A binder for this site on bacterial CDP-paratose 2-epimerase had to cover a patch of phenylalanine, leucine and isoleucine side chains while accommodating the glutamate, arginine and lysine beside it. Burying nonpolar surface is generally favorable, but taking water away from a charge is costly unless a polar partner replaces it.

The target sequence was: MNREKRIIRINSENMDNLPSHCKKVSGNKTHTLSTSMCLPLKRDDVFPFFADASNLETITPPELCFSILSPQPITINEGTIINYQLRLFGIPFKWRTRITLWEPPHRFIDEQISGPYRLWIHTHRFLEENESTTITDEVQYWLPWWPFGEVSYPFVYLLLKRIFSYRQKKIWQILVG

The starting design, a 75-residue minibinder, was: SEEDNRQIVEILEFMLESIKKAPYEVAKFIAKALKNYAKAIFKAAGGKMPKDVRYYILSLVDEGEEVVKEKKAAQ

Here is the predicted structure of the unmutated complex.
């Protein structure tokens, strides 16, 4: 019986409404994407999938040509740096992120060091209730100031919607099946 | 999958509409991105995309290029 609830929300906020750690980043309007899904699994059966960085490829849309460049296997701890590459709208980018908070099995945060955004902070949360686990993804990002800045927002909005919609579909298929 | 193809087509259609509305230099950039994105989509599909979907995507690429040519001529 499939009783999943999958929610994707994308909001835009100015810098004055951001959490205090985001206020260190000057400049453009910050956007927030929030998604949640509920799996009929205990957290101990869910979290290890996300603790294995190699699983990121399997939940990323294949047209993005995503590949991890860092030597594998990757042991994730606070401070771990992961290098990867992908194509956004066919345009190649290298993306470098750092795990800035590692609190298994409850949550972790990865942040862009360098890549296609001026800011990218991705918070992963895992809340267990009864025999179910709710996965929450919150992404705070702001777009490159040049050449497009906020003009690129509708493109990024559709791209992120595609990415996280595919992600939720694949997570369900792999873990619940 | 059909759901994946629908999502992909939605993005490509938005890019085409953006080409139509944008000034020449921006439209030229978006049209190049549209073509490259279509190439990446076909490569990821590995030749397994239904023929009608493939032709439709190619028609969006072609239309984007035609719009850019029209904008260049109007300068």

All structures and binding outcomes here were computed, and none was tested by experiment.

Two binder helices met the target. Helix 1 ran from the target's R162 toward its F155, while helix 2 lay against target residues F155, G90, F89, E63 and P62. Each variant was made from the running best, initially the starting design, and compared with it.

The modeled complex suggested that A44K did not change binding. In binder helix 2, A44 rested against the target's P62 and E63. Lysine kept those contacts and reached target C65, but formed no salt bridge with E63. Elsewhere, binder S1 gained a hydrogen bond to target K169, and binder E10 a salt bridge to target K161. These additions brought no net predicted benefit, and alanine stayed.

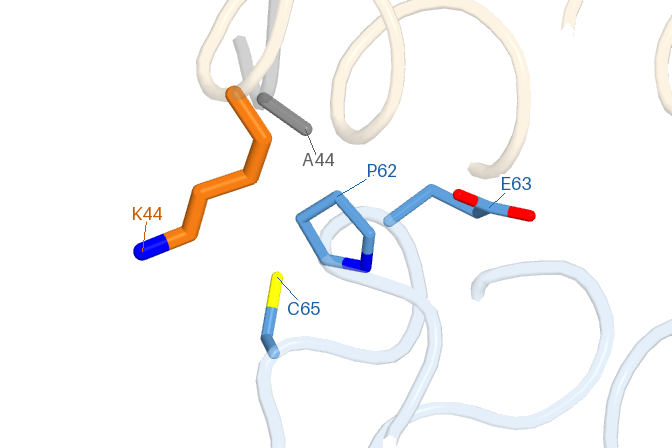
A44K beside target P62, E63 and C65, with the old side chain gray, the new one orange and the target's residues blue. Dashes in these pictures mark polar contacts in a single prediction; some don't hold up in repeat predictions, and the text doesn't count them.

When I30R and Y37I were made together, predicted binding went down sharply. Both lay in binder helix 2, where I30 had touched target F155 and Y37 had touched target E63 and F89. The variant could not be placed reliably on the target. A charge against the aromatic patch or the loss of the tyrosine ring could have been responsible, and neither change was kept.

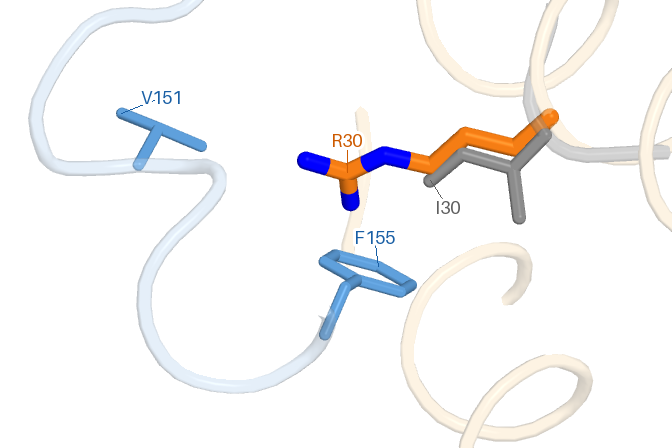
I30R near target V151 and F155, with the variant laid onto the earlier design's pose.

The variant with F14A and S18N was expected to bind more avidly than the running best. In binder helix 1, F14 had spanned target P154, F155 and L158, whereas alanine touched only F155. Asparagine at position 18 lay against F155, as serine had. Binder I11 gained target L159, while binder Y37 lost target E63. Removing the bulky ring may have let the helix settle more closely, although this comparison could not separate the changes. Both were carried forward.

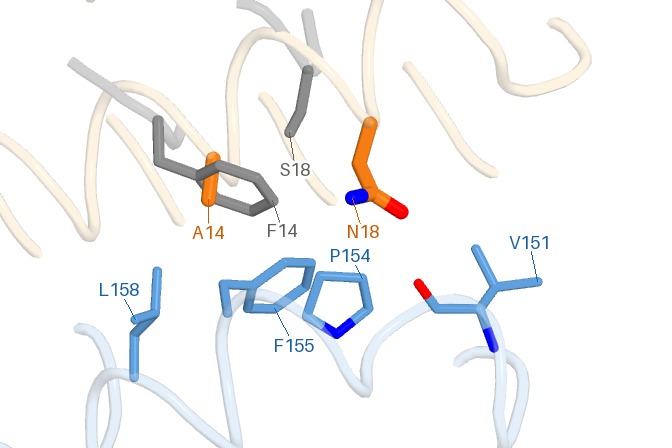
F14A and S18N with target V151, P154, F155 and L158.

Q7L was a large loss for predicted binding. Glutamine in binder helix 1 had hydrogen-bonded to target R162 and S165. Leucine lay against target K161 and R162 but had no side-chain group for such bonds. Binder E10 also lost target L158, and binder A14 lost target F155. The amide probably helped position the helix along this polar edge, and Q7 was retained.

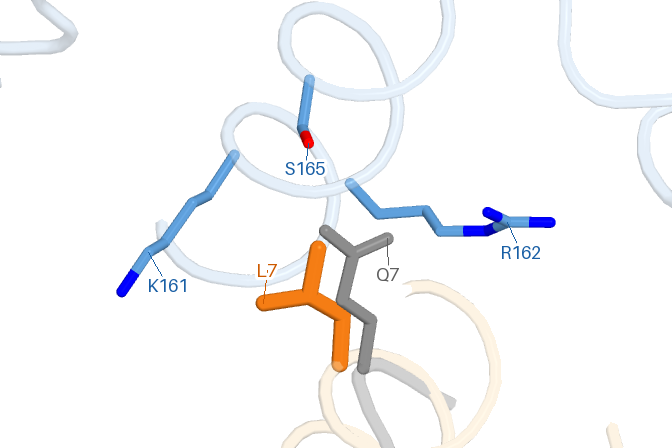
Q7L with target K161, R162 and S165.

Computed affinity following F29L turned out essentially unchanged. The phenylalanine in binder helix 2 had touched target I91 and P147. Leucine met target W146 instead, and binder V26 lost target F148. One set of nonpolar contacts apparently substituted for another, and the running best stood.

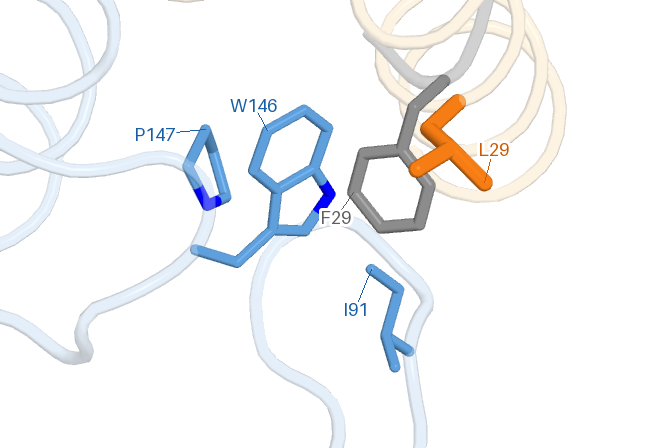
F29L with target I91, W146 and P147.

The predicted affinity conferred by N18W with I41R trailed far behind that of the running best. In binder helix 1, tryptophan extended the contact from target F155 to V151 and S152. In helix 2, arginine added a salt bridge to target E63, which isoleucine had merely touched, but also came near the like charge of target R162. Binder Y37 and A40 gained contact with E63, yet binder I11 lost target F89 and binder I30 lost F155. Bulk, repulsion or both may have disturbed the nonpolar packing, and the pair was discarded.

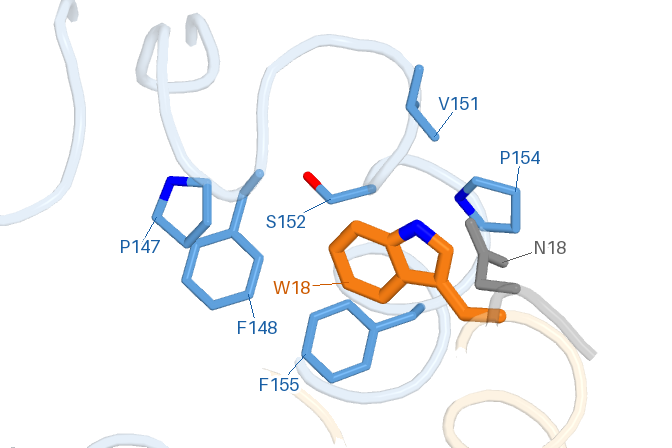
N18W among target residues including V151, S152 and F155.

The modeled complex suggested that S1I with I11K greatly loosened binding. Binder S1, at the start of the chain, had only grazed target K169, whereas I11 in helix 1 had nestled among target F89, L158, L159 and R162. No dependable binding geometry emerged. Lysine was the likelier cause, since it would put a positive charge among nonpolar groups and beside an arginine, but it was not tested alone. Both changes were dropped.

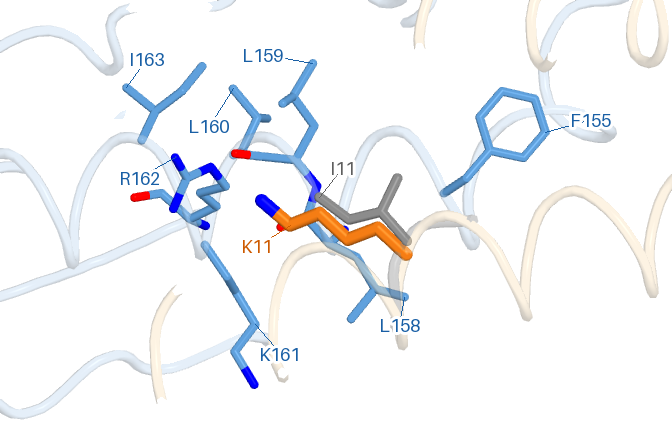
I11K near target F155, L158, L159 and R162, with the variant laid onto the earlier design's pose.

When Y37M was made, predicted binding went down steeply. Tyrosine in binder helix 2 had leaned on target F89, and methionine did too, so the contacts alone did not explain the result. A rigid aromatic ring may have filled this space better than a flexible chain. Y37 remained.

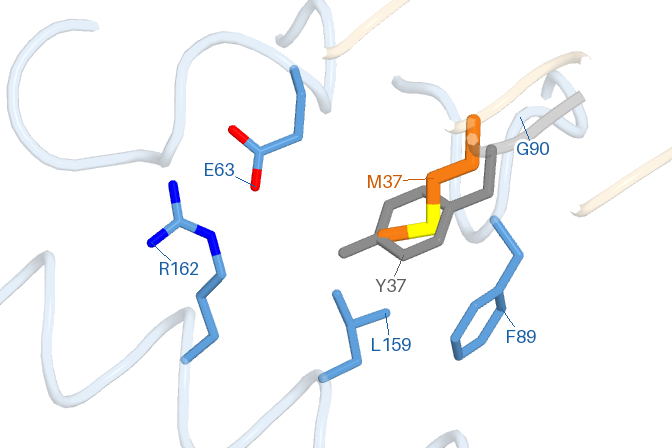
Y37M with target E63, F89, G90, L159 and R162.

The variant with A14I and V26L was expected to bind far less avidly than the running best. In binder helix 1, isoleucine kept alanine's contact with target F155 and added L158. In helix 2, leucine touched target F148, as valine had. Binder I11, however, lost target L159, the contact it had gained in the variant that shortened residue 14. Renewed bulk there may have propped the helix away, though V26L could also have contributed. Neither was kept.

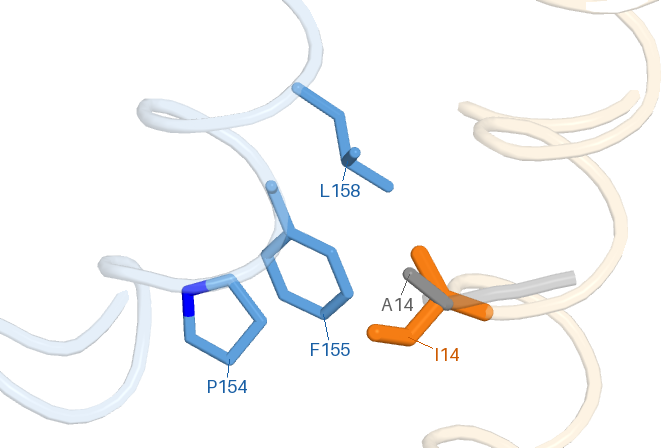
A14I with target P154, F155 and L158.

M49L was binding-neutral in the prediction. This binder position lay in a loop, where neither methionine nor leucine made lasting contact with the target. Exchanging similar nonpolar residues there presumably left the interface undisturbed, and M49 stayed.

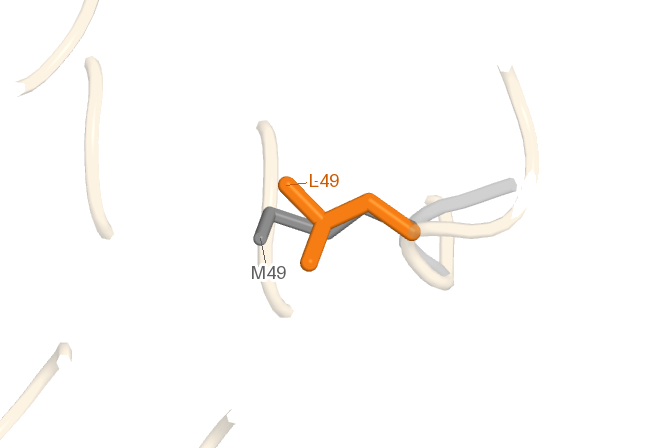
M49L, with no target residue close enough to be drawn.

Predicted affinity following I11Y turned out much lower. Isoleucine in binder helix 1 had fitted among target F89, L158, L159 and R162, and the tyrosine variant had no trustworthy placement. The space probably could not accept a large ring with a polar tip. Together with the variant carrying I11K, this suggested a need for a compact, nonpolar side chain, and I11 was retained.

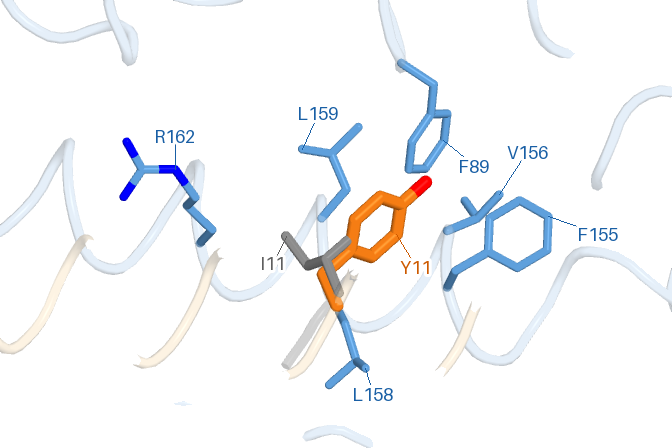
I11Y near target F89, L158, L159 and R162, with the variant laid onto the earlier design's pose.

The computed affinity conferred by N18S exceeded that of the running best. Asparagine in binder helix 1 had touched only target F155. Serine kept that contact, met target V151 and hydrogen-bonded to its backbone, so the short hydroxyl side chain seemed better matched to this spot. The change was carried forward and restored the starting residue. The running best now differed from the start only by F14A, which pointed to that change as the source of the earlier predicted gain.

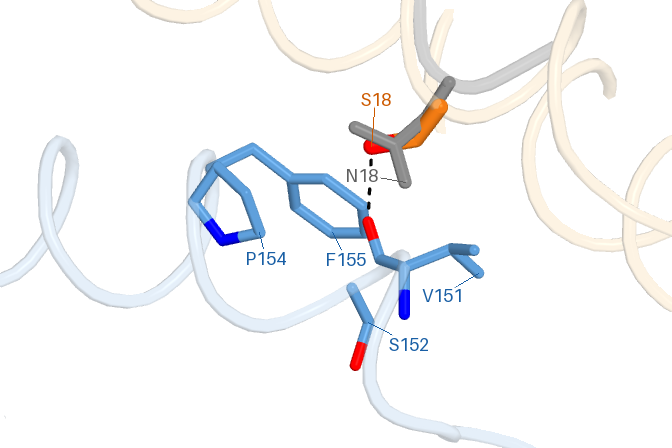
N18S with target V151, S152, P154 and F155.

The modeled complex suggested that A44L left binding about the same. Leucine in binder helix 2 touched target P62 and E63, just as alanine had, and binder A14 gained target P154. Since lysine had also made little difference, position 44 appeared to tolerate longer side chains without profiting from them. Alanine again stayed.

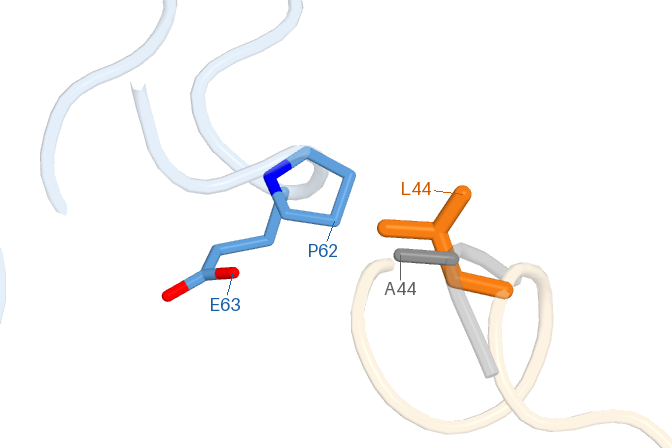
A44L with target P62 and E63.

When I8L was made, predicted binding stayed put. Isoleucine in binder helix 1 had rested on target R162, and leucine reached target E63 as well. Neither isomer could offer a side-chain hydrogen bond to these charged neighbors, which may explain their equivalence. The change was not adopted.

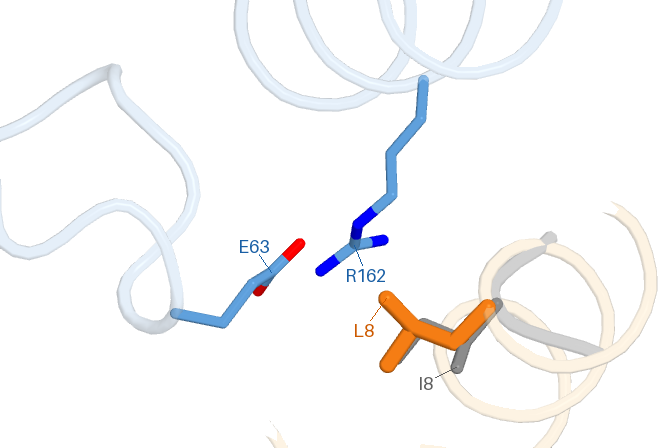
I8L with target E63 and R162.

The variant with N36T and Y37R was expected to bind far less avidly than the running best. In binder helix 2, N36 had touched target G90 and Y37 had touched target F89. The variant could not be positioned with confidence. Losing the tyrosine was a plausible cause, given Y37M, but the effect of N36T was not isolated. Both changes were discarded.

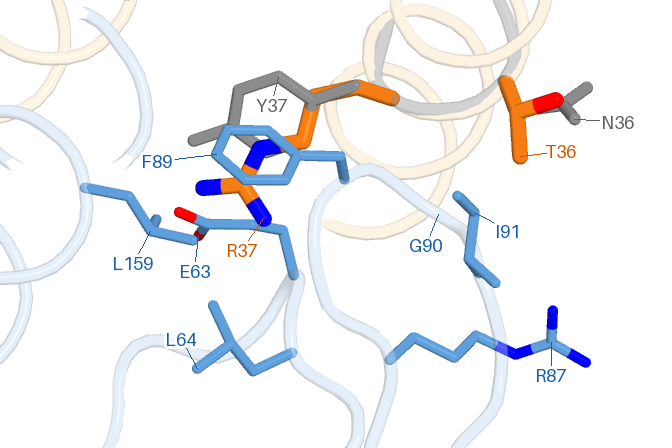
Y37R and N36T near target E63, F89 and G90, with the variant laid onto the earlier design's pose.

I8Y was a gain for predicted binding. Where isoleucine in binder helix 1 had only touched target R162, tyrosine lay against both target E63 and R162 and hydrogen-bonded to them, although binder I41 lost its contact with E63. Leucine had reached the same residues without benefit, so the hydrogen bonds were the likeliest source of the gain. I8Y was carried forward.

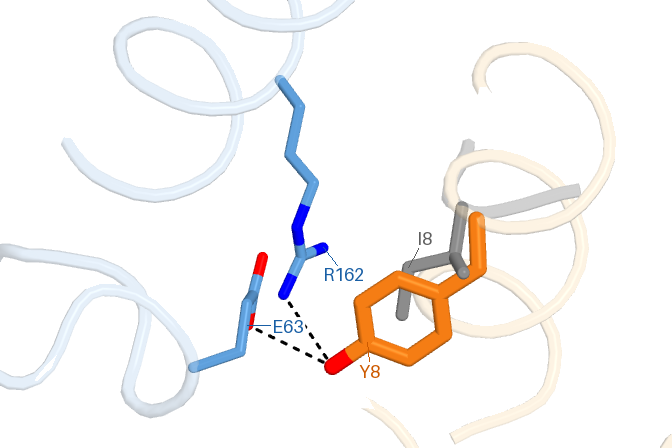
I8Y with target E63 and R162.

The overall best design carried I8Y and F14A, had a confidently modeled interface and was predicted to bind far better than the start. Its sequence was: SEEDNRQYVEILEAMLESIKKAPYEVAKFIAKALKNYAKAIFKAAGGKMPKDVRYYILSLVDEGEEVVKEKKAAQ

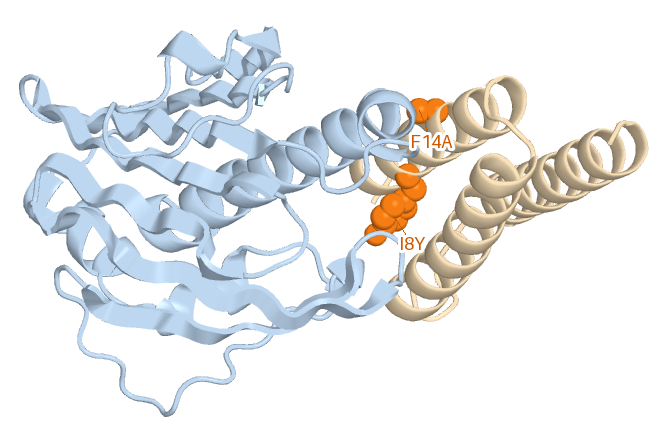
The whole final complex, with the target pale blue, the binder pale orange and the side chains changed by I8Y and F14A as orange spheres.

The predictions favored a nonpolar center, with binder I11 among target F89, L158 and L159 and the ring of binder Y37 against F89. At the charged edge they favored hydrogen-bonding side chains, with binder Q7 meeting target R162 and binder Y8 meeting both target E63 and R162. Facing target F155, small residues fared best: alanine at binder position 14 and serine at 18. Binder positions 29, 44 and 49 tolerated the changes tried. The predictions argued against replacing Y37, putting a large polar ring at 11 or removing the amide at 7. Less certainly, because the changes came in pairs, they also disfavored great bulk at 18 and positive charge at 11, 30 or 41.